Q: The target is a bacterial BLUF domain protein, from a family of blue-light sensors. Where does the binder, an antibody Fv, meet it?

Target sequence: MFCLVYASSATRLFSPSQLTDLLASCHANNSRLGITGLLLYKNGNFMQALEGEEQTVLNLYAKIYQDERHTGVLTLLQTTISARQFPNWSMGFRDLNSPEVRSLPGYNEFLNRPLTEAEFSSDPTYCQRLLTIFKKMM

Starting binder: VH: EVKLLESGGGLVQPGGSQKLSCAASGFTFEDYFMSWVRQAPGKGLEWIGEIHDKFKVINYTPSLKDKFIISRDNAKNTLYLQMSKVRSEDTALYYCARLTPSDASYWGQGTTLTVSS VL: DIVMTQAAFSNPVTLGTSASISCRSSKSVQHYLGYNSFYWYLQKPGQSPQLLIYQVSNRASGVPDRFSSSGSGTDFTLRISRVEAEDVGVYYCAQEDLTSYTFGGGTKLEIK

Predicted starting complex, target first:
């Protein structure tokens, strides 16, 4: 099982209806491809975890990387995992502006702005811990 | 300025092999998917496949996958299409294309392969 | 595996009037990052194809605003207002999936 995590920034902010359409498409395609994961969004900034067969995940990521609707794509994690973290989710979603998220212990200003390599290097495990917190809320 | 120039077309007998080339310039070649598209005389466009070395991705139209081999040499900024056991229906104009990102497309002028006895 | 269906010909149009070209896909178009999936191309006589529309409704750079596109799911329409002589050619819809890129059969636009 392969896990890939990336961050990026939308070239234009998504409206709530555009986010709903994005999620519907993710559910349809990821279910067909055997991909599970989580998408985090805040003010035009994305972080996404993708879990599945390695070549399938890499094919999807190659297309995500080239997508003009976002920029500053930064690969945060590529690893083999023994089990899915989100086995029941073709794509989970969390808007990090929700009141429930802002009150979480350990939450900080992550994704308030585009993620950089410097931020990743200071604490690369923080993204994984954040994903674990959101998994428990699901 | 993005430029794509195909070569290696010509007359080939049925059952023969041919290798087409596409010289690319004006962009960082290794960072993009590159595609082959063909057009038989009087017919529409048919996507053959694409390749991206950094992600180790090669995709083909399923009916063509065992017949064509797409490869690239990033040091030479060159895309290749190896064809084997060609038939008369492979007679076409073959385009090299960069179809990503989605907001633009770049095409060569094409190179003609003619398969006849 | 994706089939894109277009009529082979439009009715000939009078210069300055509107034309519409339809496309139907066998697979619903997806608006997911990495599945940027519906395009319109024009191939003028003797030329390579040129991109007109990407992501269903966005005009490519340099494409006049008299070209517009709409649709969702499986049904899409390209509309050309105030048709000009330079609009003659074959119009292709295309759909990109994760591992494939499929063109429609093309619709020839003719001027009266």
């Amino acid at each position: 099982m392969f896990c890939l995590v990336y961050a990026s920034s939308a070239t234009r902010l998504f409206s709530p209806s555009q986010l709903t359409d994005l999620l519907a498409s993710c559910h349809a395609n990821n279910s067909r491809l055997g991909i599970t994961g989580l998408l985090l969004y805040k003010n035009g900034n994305f972080m996404q975890a993708l879990e599945g067969e390695e070549q399938t995940v890499l094919n999807l990521y190659a297309k995500i990387y080239q997508d003009e609707r976002h920029t500053g794509v930064l690969t945060l994690l590529q690893t083999t995992i023994s089990a899915r973290q989100f086995p029941n989710w073709s794509m989970g979603f969390r808007d990090l502006n929700s009141p429930e998220v802002r009150s979480l212990p350990g939450y900080n200003e992550f994704l308030n702005r585009p993620l950089t390599e410097a931020e990743f290097s200071s604490d690369p495990t923080y993204c994984q811990r954040l994903l674990t917190i959101f998994k428990k809320m699901m | 300025e993005v430029k794509l120039l195909e070569s290696g077309g010509g007359l080939v007998q049925p059952g023969g092999s041919q290798k087409l080339s596409c010289a690319a310039s004006g962009f960082t070649f290794e960072d993009y998917f590159m595609s082959w598209v063909r057009q038989a005389p009087g017919k529409g466009l048919e996507w053959i496949g694409e390749i991206h070395d950094k992600f180790k991705v090669i995709n083909y139209t399923p009916s063509l996958k065992d017949k064509f081999i797409i490869s690239r040499d990033n040091a030479k900024n060159t895309l290749y299409l190896q064809m084997s056991k060609v038939r008369s229906e492979d007679t076409a104009l073959y385009y090299c294309a960069r179809l990503t990102p989605s907001d633009a497309s770049y095409w060569g002028q094409g190179t003609t392969l003619t398969v006849s006895s | 595996d994706i089939v894109m269906t277009q009529a082979a010909f439009s009715n000939p149009v009078t210069l300055g009037t509107s034309a519409s070209i339809s496309c139907r896909s066998s697979k619903s178009v997806q608006h997911y990052l990495g599945y940027n999936s519906f395009y319109w191309y024009l191939q003028k006589p003797g030329q390579s194809p040129q991109l007109l529309i990407y992501q269903v409704s966005n005009r490519a750079s340099g494409v006049p605003d008299r070209f517009s596109s709409s649709g969702s799911g499986t049904d899409f329409t390209l509309r050309i207002s105030r048709v000009e002589a330079e609009d003659v050619g074959v119009y292709y819809c295309a759909q990109e999936d994760l591992t494939s890129y499929t063109f429609g059969g093309g619709t020839k636009l003719e001027i009266k």

A: Mainly on two helical stretches, around Leu22 to Leu33 and Gln55 to Gln66, and the following loop of Asp67, Glu68 and Arg69. HC and LC mark the binder's heavy and light chains, each numbered sequentially. All structures and outcomes here are computed predictions, untested by experiment. Each trial modifies the incumbent, the best design so far.

Q: How do you rate LC p.Gln30Glu as a change to binding?

A: Very harmful, by prediction. LC Gln30, in CDR-L1, rests against target Ser25 and Asn29 and hydrogen bonds to the latter. With glutamate, no reliable pose emerges. Replacing an amide with a charged group that cannot donate a hydrogen bond may suit this particular arrangement poorly. The starting design stays.

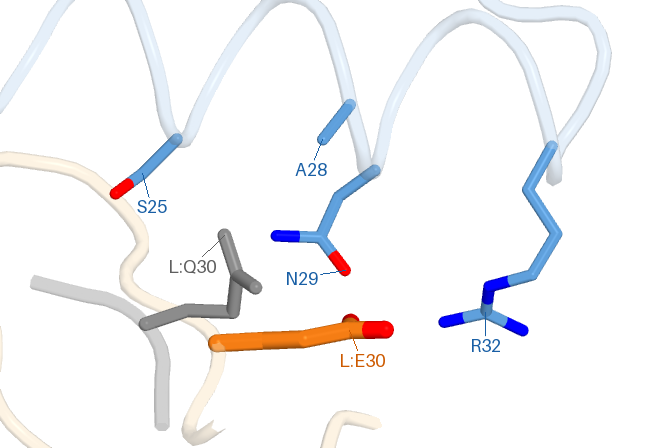
LC p.Gln30Glu overlaid on the earlier pose near target Ser25, Asn29 and Arg32, with the old side chain gray, the new one orange and target residues blue. Throughout, dashed lines are the polar contacts of just the one model drawn; the description keeps to bonds found in a majority of the models.

Q: My colleague thinks HC p.Asn59Ile with LC p.Gln55Ser binds more poorly than the incumbent. Is that so?

A: Yes, it is predicted to be far weaker, with no dependable placement. HC Asn59 only grazes target Asn59, whereas LC Gln55 in CDR-L2 hydrogen bonds to target Glu68 and lies against Arg69. Serine may be too short to reach them, but the two substitutions cannot be separated.

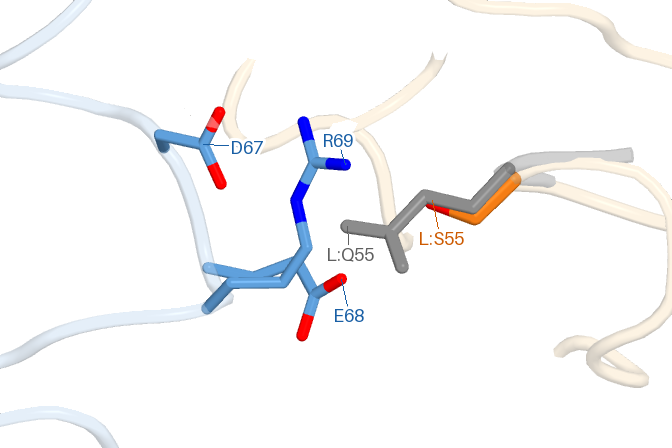
LC p.Gln55Ser with target Asp67, Glu68 and Arg69.

Q: Is LC p.Gly34Glu worth synthesizing for tighter binding?

A: No, predicted binding is much worse. LC Gly34 in CDR-L1 makes a backbone hydrogen bond with target Asp67, and the variant has no convincing pose. Glycine fits tight spaces and allows unusual backbone angles, either of which may matter here.

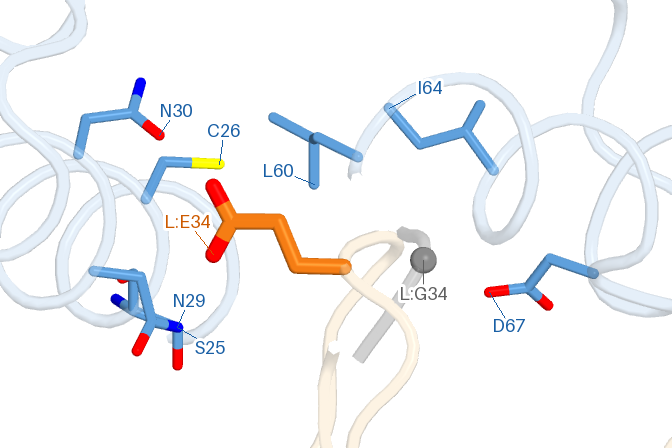
LC p.Gly34Glu with target Ser25, Asn29 and Asp67.

Q: If we make LC p.Tyr32Phe and LC p.Tyr35Phe, do we lose affinity?

A: Yes, computed affinity falls sharply. In CDR-L1, LC Tyr32 nestles among target Leu22, Ser25, Cys26 and Leu60, with a backbone hydrogen bond to Arg69, while LC Tyr35 covers Asn29 and Leu60. The variant keeps both rings and sheds only their hydroxyls, yet cannot be placed with confidence. The contacts do not reveal why.

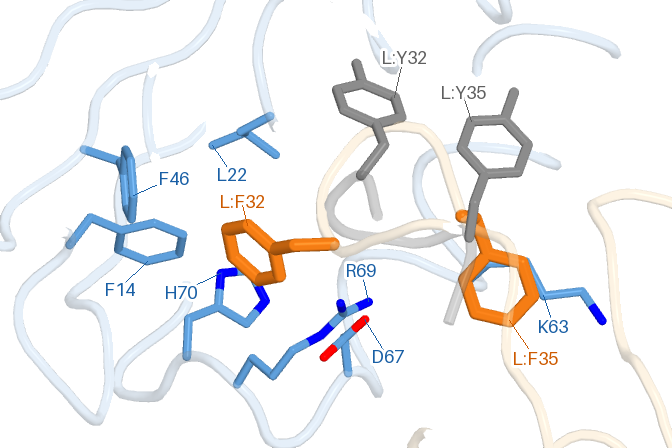
LC p.Tyr32Phe and LC p.Tyr35Phe with target Leu22, Lys63, Asp67 and Arg69.

Q: I only have budget for variants that improve binding. Does HC p.Asp31Asn qualify?

A: It does; predicted binding goes up, and this becomes the incumbent. HC Asp31 in CDR-H1 makes a backbone hydrogen bond with target Gln66, whereas asparagine leans on Tyr65. A neutral amide may sit more comfortably beside that ring than a carboxylate. CDR-L1 also shifts: LC Gln30 gains a hydrogen bond to target Arg32, and LC Leu33 leaves Asp67. The benefit may therefore extend beyond the substituted position.

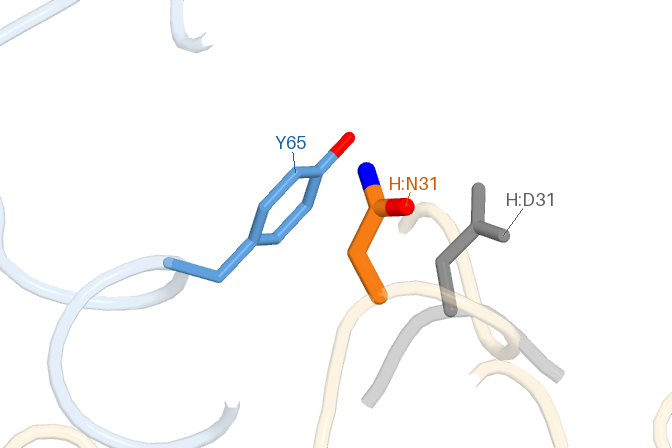
HC p.Asp31Asn with target Tyr65.

Q: How would you rate LC p.Leu33Val?

A: Harmful, the predictions say, so the incumbent stands. LC Leu33 now sits against target Cys26 and Ile64, with a backbone hydrogen bond to Arg69. Valine keeps both packing partners and adds Leu22, but loses that bond. Elsewhere, LC Gln30 loses its bond to target Arg32, and LC Lys27 approaches that like charge. The shorter, branched side chain may seat the loop less well.

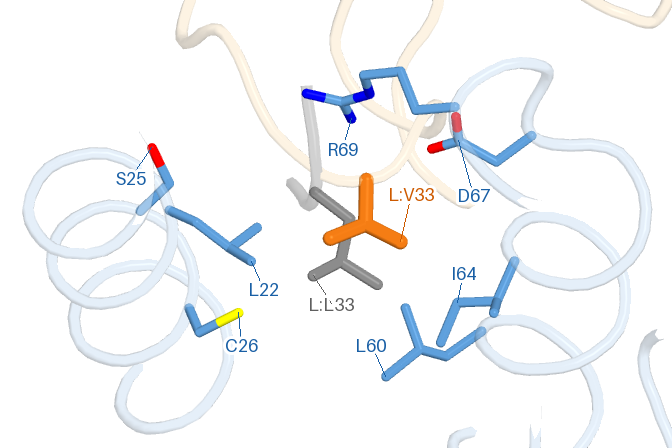
LC p.Leu33Val with target Leu22, Cys26, Ile64 and Arg69.

Q: My colleague expects HC p.Val57Gly to bind more poorly than the incumbent. Do the predictions agree?

A: Yes, and by a wide margin. HC Val57 in CDR-H2 lies against target Leu58 and Asn59, and with glycine no clear pose remains. Removing the side chain probably gives up nonpolar contact and may loosen the loop.

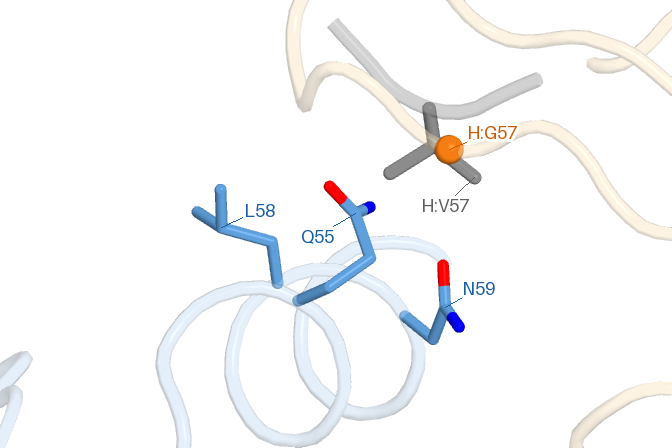
HC p.Val57Gly with target Gln55, Leu58 and Asn59.

Q: Is HC p.Val57Ile with LC p.Tyr32Arg worth making for tighter binding?

A: No, it is expected to bind far worse and has no trustworthy pose. Isoleucine adds bulk where valine meets target Leu58 and Asn59. LC Tyr32 now touches target Asn29 and Lys63, so arginine could bring two positive charges together. Either substitution, or both, could be responsible.

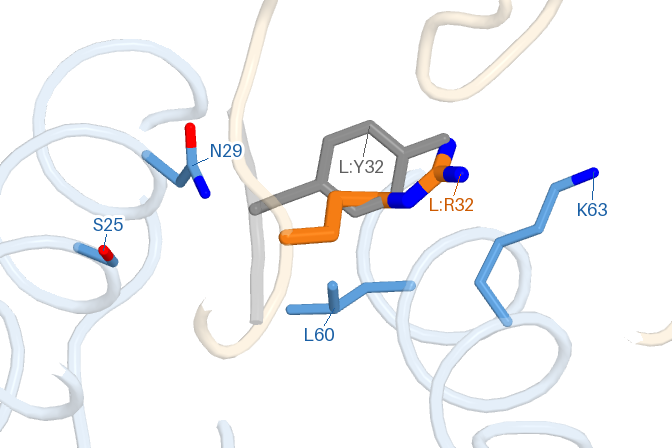
LC p.Tyr32Arg with target Asn29, Leu60 and Lys63.

Q: Do we lose affinity with LC p.Gly34Ala?

A: Yes, predicted affinity drops steeply. In this incumbent, LC Gly34 only brushes target Ser25 and Arg69, yet adding a methyl group leaves no credible pose. Together with the glutamate result, this suggests that the loop needs glycine's shape or flexibility.

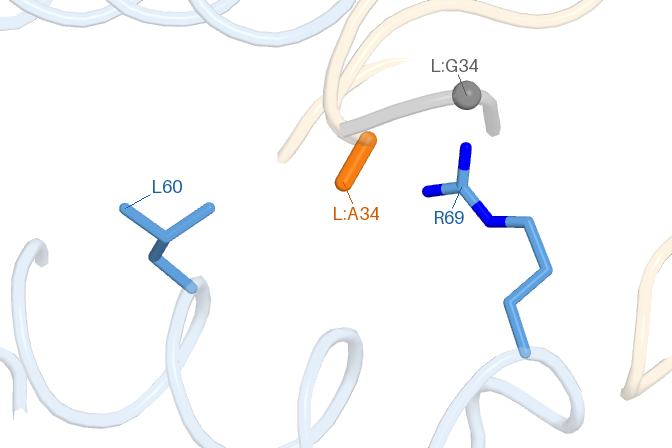
LC p.Gly34Ala overlaid on the earlier pose near target Leu60 and Arg69.

Q: On a budget for improvements only, does HC p.Pro101Phe with LC p.Gln30Glu qualify?

A: It qualifies; computed binding rises, and both substitutions join the incumbent. HC Pro101 in CDR-H3 skims target Gln66 and Glu68, whereas phenylalanine lies against Lys63, whose long hydrocarbon stem can suit a ring. LC Glu30 turns glutamine's hydrogen bond with target Arg32 into a salt bridge. LC Leu98 gains target Thr56 and Lys63, although HC Glu50 loses its salt bridge to Lys63 and HC Thr100 its bond to Gln66.

The same glutamate fares badly in the starting design, where position 30 faces target Asn29. Facing Arg32 may make its charge useful, but neither substitution is tested alone on this background.

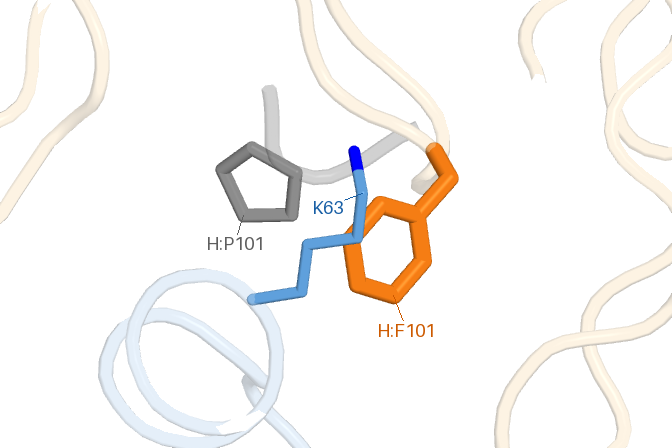
HC p.Pro101Phe with target Lys63, the old binder overlaid on the new pose.

Q: What is your rating of HC p.Ala104Arg?

A: Neutral, by prediction, so it is not kept. Neither residue at this CDR-H3 position has a lasting contact with the target. Small changes elsewhere may offset each other: LC Tyr35 gains a hydrogen bond to target Arg69 and LC Leu33 touches Asp67, while HC Phe101 leaves Lys63.

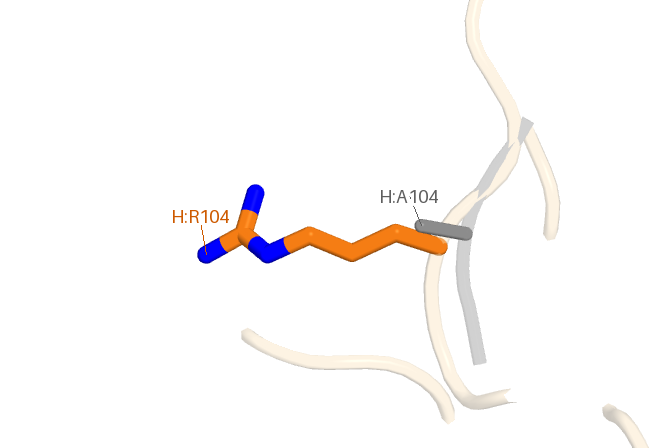
HC p.Ala104Arg, with no target residue near enough to draw.

Q: Is my colleague right that LC p.Tyr32Leu binds more poorly than the incumbent?

A: No, predicted binding is comparable, and tyrosine stays. It rests on target Asn29, while leucine meets Lys63 instead, and neighboring LC Leu33 picks up Leu60 and Lys63. Nonpolar packing seems to compensate, so neither ring nor hydroxyl looks essential in this design.

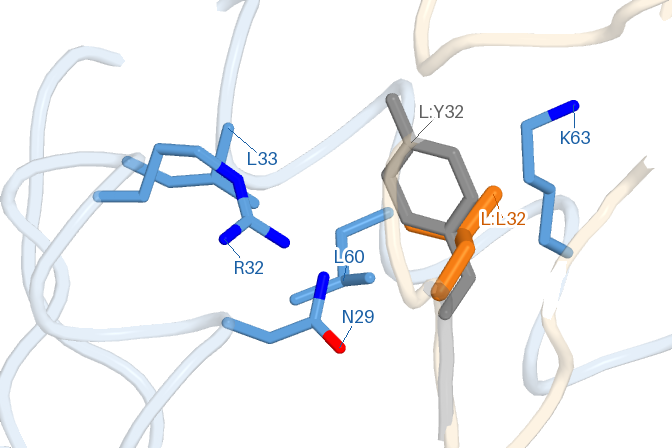
LC p.Tyr32Leu with target Asn29, Leu60 and Lys63.

Q: For tighter binding, should I synthesize HC p.Tyr32Arg with LC p.Gly34Asn?

A: No, modelled binding is far poorer, without a well-defined pose. HC Tyr32 in CDR-H1 lies against target Gln66, and LC Gly34 now makes a backbone hydrogen bond with Ser25. The earlier glycine replacements make asparagine a suspect, though arginine may contribute too.

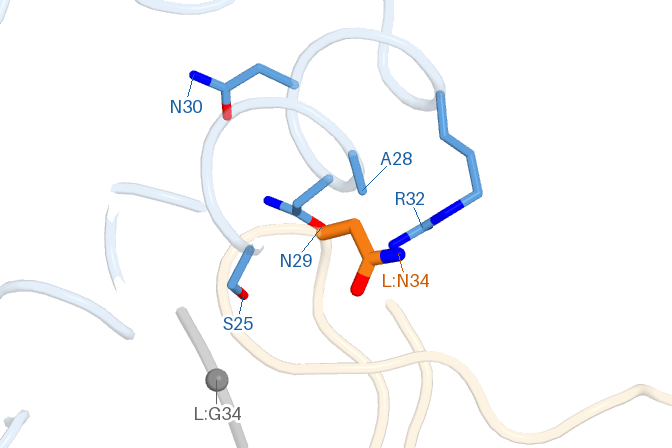
LC p.Gly34Asn overlaid on the earlier pose near target Ser25, Asn29 and Arg32.

Q: Does LC p.His31Thr cost us affinity?

A: No, predicted affinity is about the same, and the incumbent is retained. This CDR-L1 histidine makes only glancing contact with target Asn29 and Arg32. Threonine does likewise and also grazes Ser25, while LC Tyr35 gains a hydrogen bond to Arg69. The position appears to contribute little directly.

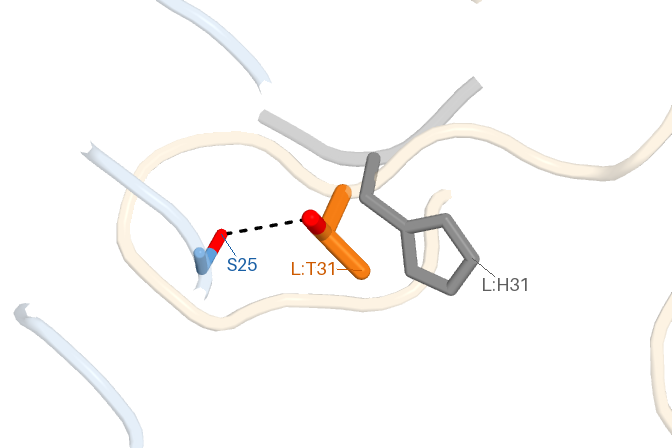
LC p.His31Thr with target Ser25.

Q: Which design is best overall?

A: The one carrying HC p.Asp31Asn, HC p.Pro101Phe and LC p.Gln30Glu. It is predicted to bind far better than the starting design, with moderate confidence in its interface.

Final binder: VH: EVKLLESGGGLVQPGGSQKLSCAASGFTFENYFMSWVRQAPGKGLEWIGEIHDKFKVINYTPSLKDKFIISRDNAKNTLYLQMSKVRSEDTALYYCARLTFSDASYWGQGTTLTVSS VL: DIVMTQAAFSNPVTLGTSASISCRSSKSVEHYLGYNSFYWYLQKPGQSPQLLIYQVSNRASGVPDRFSSSGSGTDFTLRISRVEAEDVGVYYCAQEDLTSYTFGGGTKLEIK

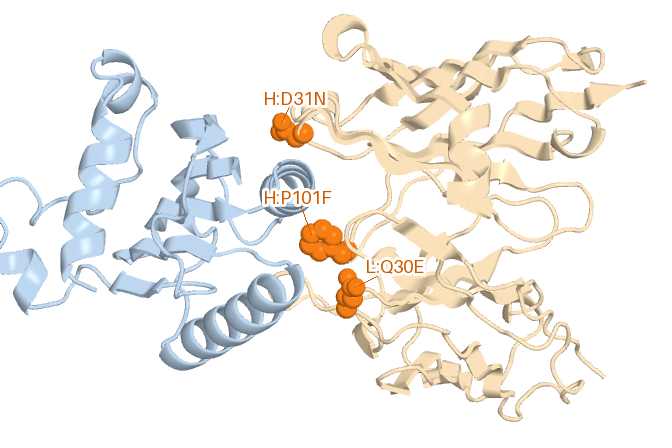
The final complex, with the target pale blue, the binder pale orange and side chains that differ from the start as orange spheres.

Q: What does this target want from a binder?

A: The predictions favor aromatic and nonpolar cover along the helix from target Leu58 to Gln66. HC Phe33, Phe55, Val57 and Phe101 and LC Leu98 supply it, although of these only positions 57 and 101 are varied. Beside target Tyr65, neutral HC Asn31 is preferred to aspartate.

Acidic side chains meet the target's positive ones: LC Glu96 pairs with Lys63, and LC Glu30 with Arg32, the latter favored only alongside the two HC substitutions.

In CDR-L1, the predictions favor Leu33 against target Ile64 and glycine at 34. LC positions 31 and 32 tolerate threonine and leucine respectively, and HC 104 tolerates arginine, all without gain. They argue against shortening LC Leu33, stripping the side chain from HC Val57, or adding one at LC Gly34.